# Nanobody variants against a Euryarchaeota protoporphyrinogen oxidase

The starting design is a nanobody (VHH) that sits across a helix and a neighbouring strand of its target, protoporphyrinogen oxidase from Euryarchaeota. Nothing here is measured in a lab: the structures are predicted, and each effect is judged by computation.

Target: MTDTILVAYATRYGSTAEVAEAVGDELRKAGAEVDVQPIDDIQGLSRYQAVIIGSPIYMGKWLPEAQVFVERHQQYLRGIPVAYFAVGLTVAGATPDAIRKAEASMGQVRMLVNPVDIGIFPGRLESSRLSVADRAITKLIRAKTGDFRDWEAVRAWAQALRPKIARA

Starting design: EVQLVESGGGVVQPGGSLRLSCAASGFTVSDASLYWYRQAAGIERELIASITVDGSIDYVDSVKGRFTISRDNSENTMYLQMNSLRAEDTGLYYCAAFLAVSRGMFRYYWGQGTLVTVSS

Backbone model:
């Protein structure tokens, strides 16, 4: 019997959806049945044995619809493996400030449902890049070239996540 | 490979003390936020103490004044000194770390846990 995994995401500019699809693809390559769905399309969770939930980080927080999704379904989610991911931190380093901000961005959902893992990915998405788009557009085109490195991190995270969420 | 290994758990009488250790490998403890969690039977894992990467220390109210978190960078080890232990402190104690794994990748790592039993 194969468990079905949900990758649920909120997105504002499409980039979180791309990460969600990459996570789903890696889990499928490992043999899992995976649905990748925007949060607004999800009617119920009863057919899923594990849920991965993602959001961009906007103003240092998950999008409200992603937080509400976790809150509304928290009773079911607490009974199964749950993982979170986020996209949009602007700092690529390991400075104390970067680590502190990354932790803070997940605080509300972590208090609602304790996850088995969290992945936080900077990259070309950083939801703030559109607010500086005039000057940064050419840099963002070149940042797509750098995103290859971010995709390796996403795939590695999904591979490491597999044994924590699926029993196939 | 990042690993966390807890030790120091055991059986102790109420009012007694234990010192838990969390030996880290694959990263430097000063580059991470560090946590102690505990899990009593049938209950969700509870965060009880933290030392964040900037050096800030926090405790849950039920352990304040009794437990002390610390780290030793030269031994790459985090500690939890537990004093005035109560029956309610019985549980499996886990250390955890939140750190950058690669450029832009942040995640938690967990130890296996060490059992603390407080009984007469």

Numbering runs sequentially along each chain and follows no antibody scheme. In the binder's CDR3, F106 pairs its backbone with target strand residue I120 and rests its ring among target A98, I99, A102 and I120. Binder F98 lies against the helix, while M105 covers target F121 and A153. In CDR1, S33 and Y35 both hydrogen-bond to target E103. In CDR2, V53 meets target P96 and I99, and D54 forms a salt bridge with target R100. This is the first working design, and each mutant is made from and compared with the working design of the moment.

1. F106M ranks lower. The phenylalanine fills the space between the target's helix and strand, and with methionine the binder cannot be placed reliably. Both residues are hydrophobic, so the ring's shape and rigidity probably matter here.

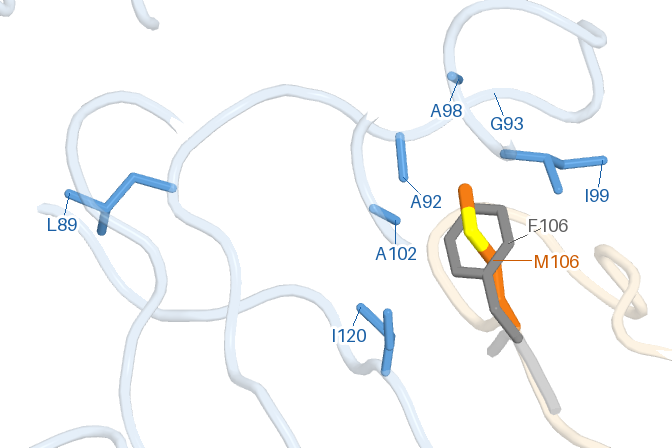
F106M among target A92, A98, I99, A102 and I120, with the old side chain in gray, the new one in orange and target residues in blue. Here and below, any dashes link polar atoms that lie close in one sampled model; a bond that most other predictions lack is treated as absent in the text.

2. D31F/S33Y/Y35H brings a large predicted loss. In CDR1, D31 only grazes target I99, whereas S33 and Y35 supply hydrogen bonds to target E103. The mutant has no dependable pose. Crowding or lost bonding around that glutamate is plausible, but the three swaps cannot be separated.

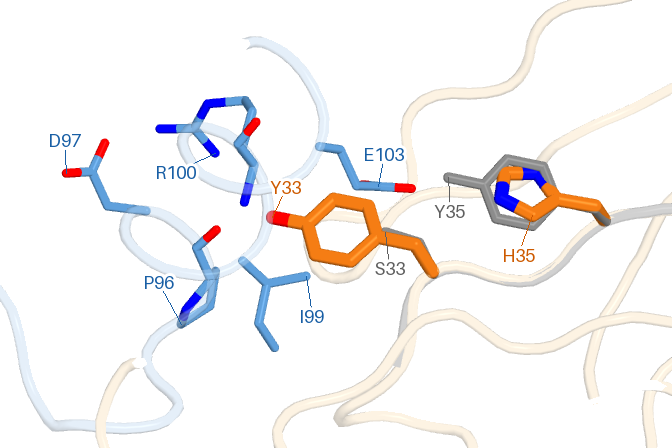
S33Y and Y35H, overlaid on the working design's pose, near target I99, R100 and E103.

3. With V53T/F106R/R107E, the modelled interface deteriorates sharply. V53 and F106 make hydrophobic contacts along the target helix, while R107 just brushes target I118 and A160. The new contacts are uncertain. A charge in the nonpolar site of F106 is a likely cost, though the other swaps may contribute.

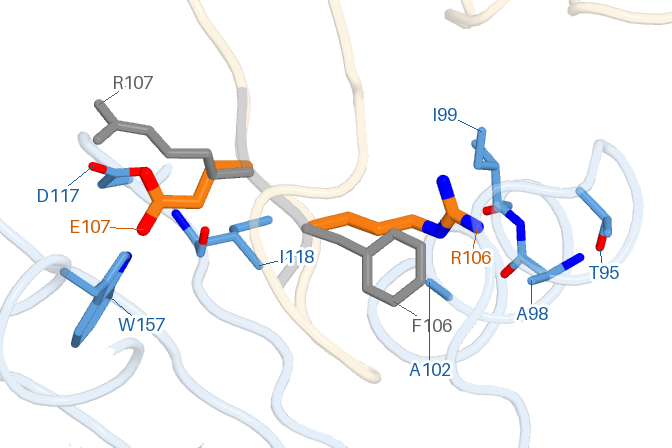
F106R and R107E, overlaid on the working design's pose, with target I99, A102, I118 and W157.

4. F98Y ranks far worse. This CDR3 ring lies against target I99, A102 and E103, and the tyrosine version finds no convincing placement. The only addition is a hydroxyl, which suggests that the site lacks either room or a hydrogen-bond partner for it.

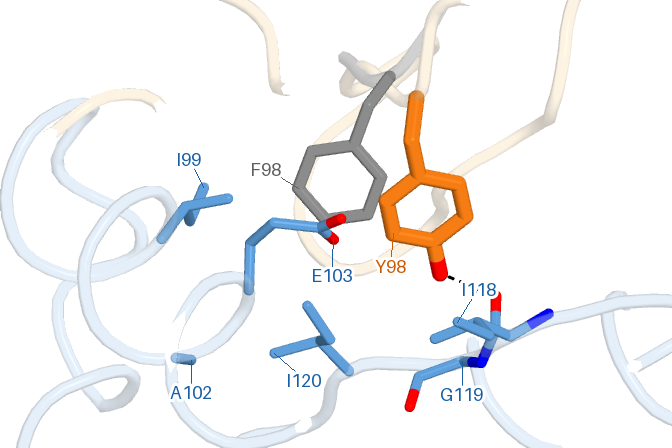
F98Y beside target I99, A102, E103 and I120.

5. D54W ranks higher. This CDR2 position gives up its salt bridge with target R100 and lays an indole against the same arginine. Aromatic rings pair well with arginine side chains, and the broader contact may outweigh the charge pair in this setting. The mutant becomes the working design.

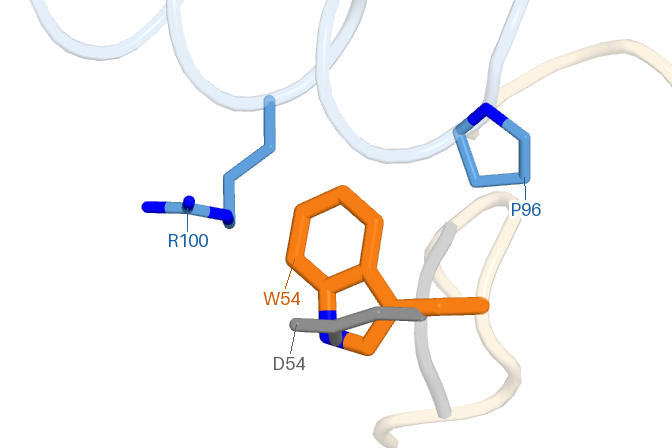
D54W next to target P96 and R100.

6. R107F is far inferior by the score. In the working design, this CDR3 arginine leans on target W157, and with phenylalanine the binder's position becomes uncertain. A ring would seem a reasonable neighbour for tryptophan, so the contacts do not explain the drop.

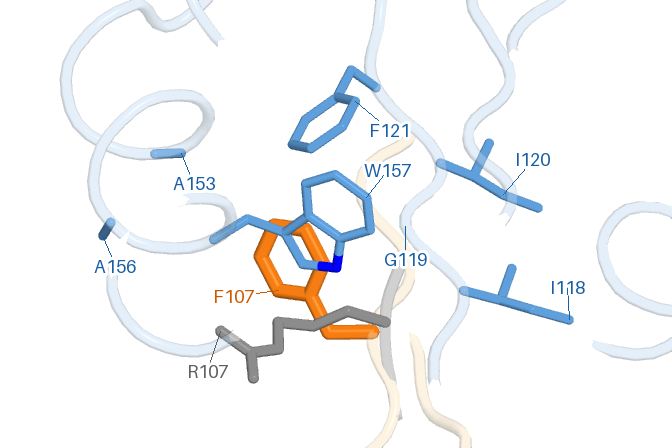
R107F with target G119, F121 and W157.

7. With Y35W/R107F/Y108L, the modelled interface improves. W35 keeps the hydrogen bond to target E103 and also presses against target E103 and R110. F107 retains the contact with target W157 and extends over target G119 and F121. L108 gives up the tyrosine's hydrogen bonds to target E103 and R110, but lies along target D117 and I118 and pairs its backbone with the latter.

Elsewhere, binder S33 gains a hydrogen bond to target E103, E44 reaches target R78 and W54 reaches target D97, while F98 loses touch with target I99. Since R107F alone ranks far lower, its effect depends on one or both accompanying swaps, perhaps through a closer fit of CDR3 along the target strand. All three are carried into the working design.

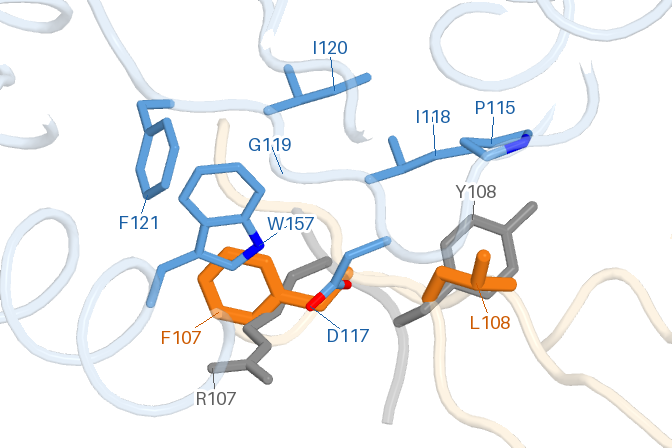
Y108L and R107F along target D117, I118, G119, F121 and W157.

8. L108K gives a large predicted loss. The leucine sits against target D117 and I118, and the lysine mutant cannot be placed with confidence. Lysine could make the same backbone bond, so its side chain is the likely problem, possibly because it brings a positive charge near target R110.

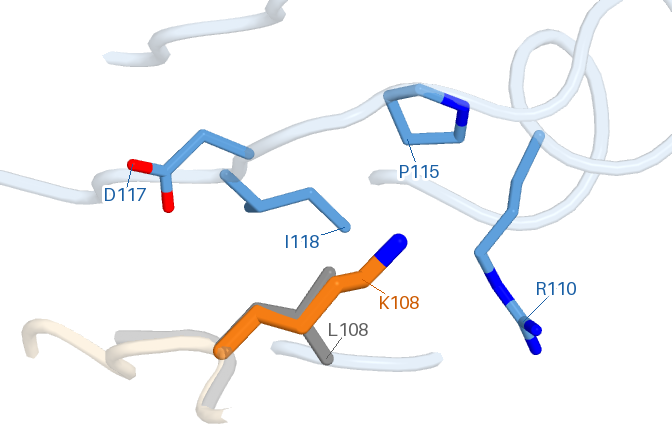
L108K, overlaid on the working design's pose, near target R110, D117 and I118.

9. R103Y ranks far lower. The CDR3 arginine hydrogen-bonds to the backbone of target V91 and rests on target F148. Tyrosine loses both interactions and touches target A92 instead. Arginine's reach and hydrogen-bond donors may suit this target loop better than a rigid ring does.

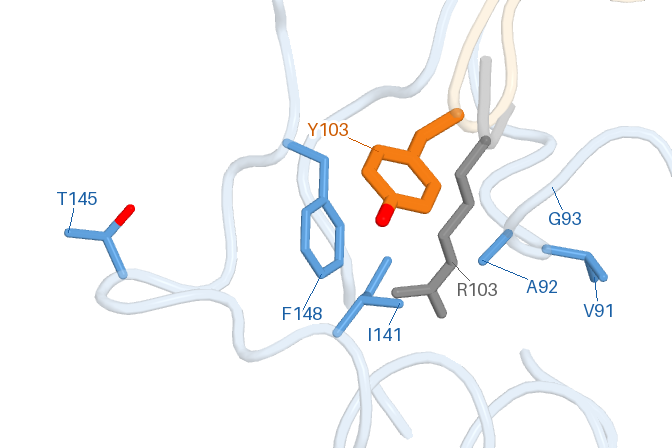
R103Y with target V91, A92, G93 and F148.

10. S33R makes the modelled interface much worse. The serine hydrogen-bonds to target E103, and although arginine could in principle form a salt bridge there, no reliable pose emerges. The space is probably too tight for so long a side chain.

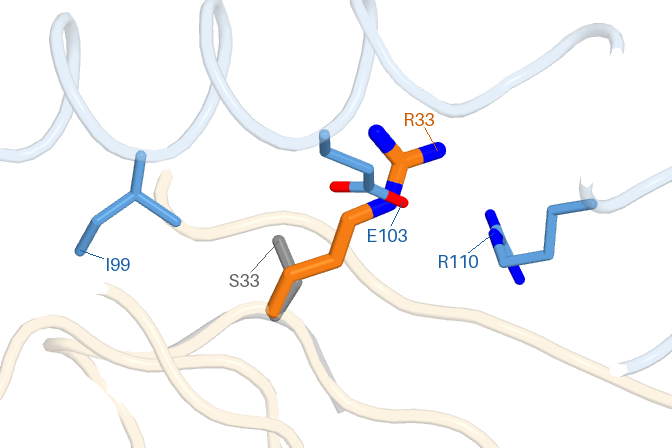
S33R, overlaid on the working design's pose, near target I99, E103 and R110.

11. S33V yields a predicted gain. Valine trades the hydrogen bond to target E103 for close contact with the same residue, and binder F98 loses its contact with target I118. A compact branched side chain may fill this small space better than serine, especially with W35 available as a polar partner for the glutamate. V33 joins the working design.

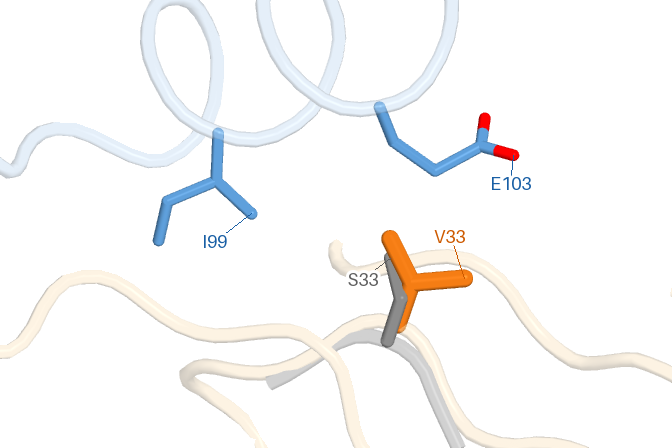
S33V beside target I99 and E103.

12. M105A ranks far worse. The methionine spans target F121, P122, D150 and A153, a patch that alanine hardly reaches. Binder S102 gains a hydrogen bond to target D150 and F98 regains target I118, while binder A100 loses target I99. These shifts apparently cannot make up for the surface left uncovered.

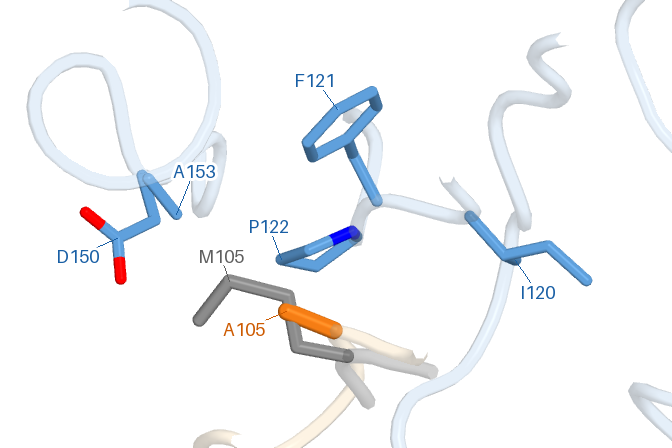
M105A against target F121, P122, D150 and A153.

13. W54D leaves the ranking essentially unchanged. The tryptophan covers target P96, D97 and R100, whereas the restored aspartate makes no lasting contact. The contacts do not explain why this costs so little. Possibly the swaps adopted since mutant 5 make the binder less reliant on CDR2. The working design keeps W54.

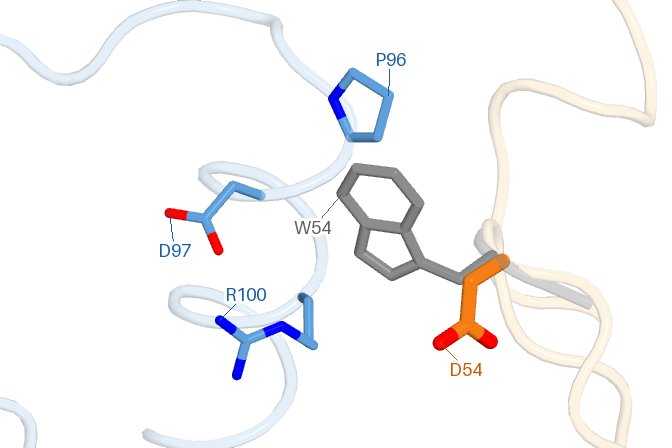
W54D next to target P96, D97 and R100.

14. R103M is markedly inferior by the score. The arginine now rests on target G93, and the methionine mutant has no trustworthy placement. That modest contact hardly accounts for the size of the loss, but together with R103Y the result suggests a need for arginine's charged, hydrogen-bonding tip.

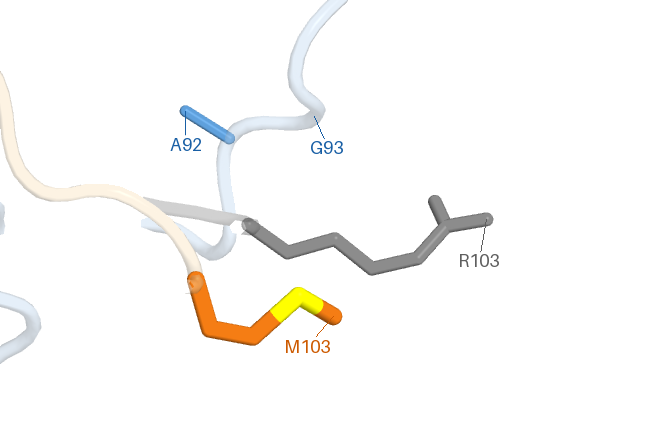
R103M, overlaid on the working design's pose, near target A92 and G93.

15. For V33N/M105A/F107R, the predicted loss is large. The swaps replace the valine against target E103, the methionine over target F121 and P122, and the ring on target G119, F121 and W157. The resulting pose is uncertain. M105A is already very costly alone, so little can be concluded about the other two.

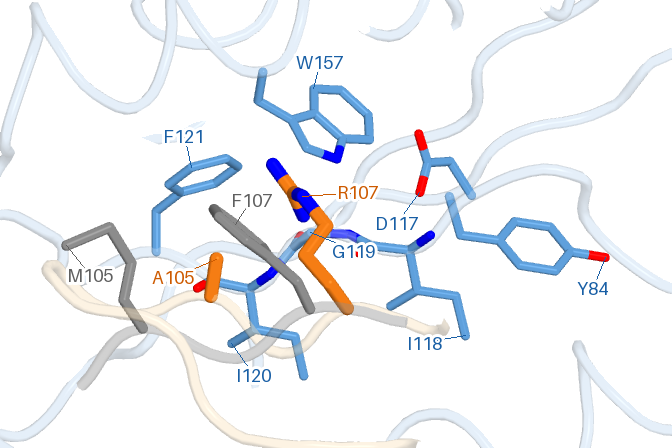
F107R and M105A, overlaid on the working design's pose, with target G119, I120, F121 and W157.

16. V33L ranks much lower. Valine fits against target E103, but with leucine the binder has no well-defined position. Leucine is only one carbon larger, so this result, like S33R, points to a strict size limit.

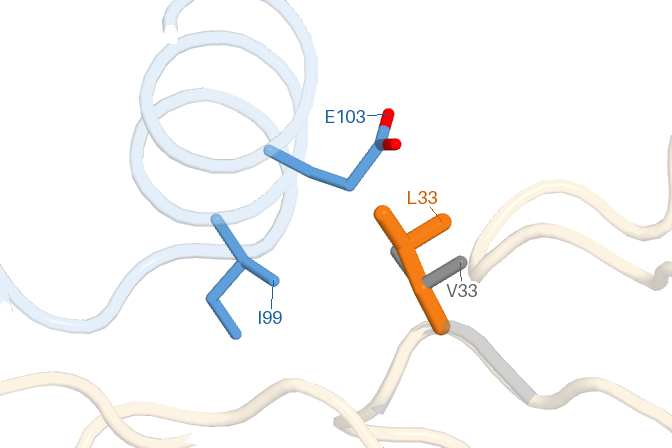
V33L, overlaid on the working design's pose, beside target I99 and E103.

The best design overall is mutant 11, which carries S33V/Y35W/D54W/R107F/Y108L relative to the start. It ranks far higher than the starting design, and its interface is predicted with confidence. The framework takes part too: Y37 hydrogen-bonds to target R110, E44 forms a salt bridge with target R78, and R45 makes a backbone hydrogen bond with target N114.

Final design: EVQLVESGGGVVQPGGSLRLSCAASGFTVSDAVLWWYRQAAGIERELIASITVWGSIDYVDSVKGRFTISRDNSENTMYLQMNSLRAEDTGLYYCAAFLAVSRGMFFLYWGQGTLVTVSS

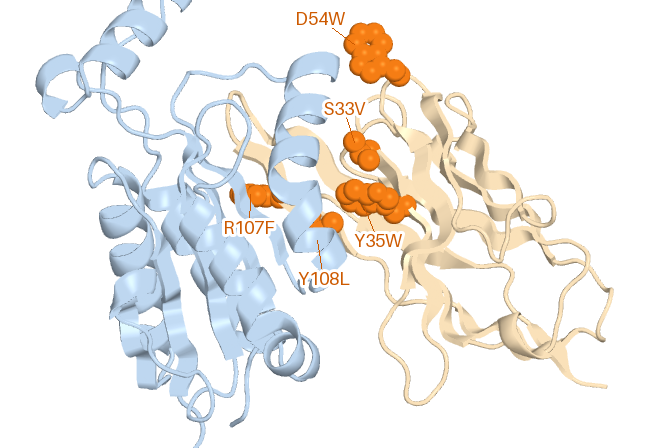
The whole final complex, with the target in pale blue, the binder in pale orange and the side chains that differ from the start as orange spheres.

Against this target, the predictions favor a largely hydrophobic CDR3 that pairs its backbone with the target strand at I118 and I120. They favor phenylalanine at binder positions 98 and 106 between helix and strand, a long nonpolar methionine at 105 over target F121, and arginine at 103 beside the target loop around G93. Binder W35, F107 and L108 are favored as a set, and position 33 does best with a compact valine against target E103. Tryptophan at binder position 54 helps the starting design but appears dispensable in the final one.

On the binder, the predictions argue against side chains larger than valine at 33, an added hydroxyl at 98, tyrosine or methionine at 103, truncation at 105, loss of the ring at 106, lysine at 108, and F107 introduced without its companion swaps.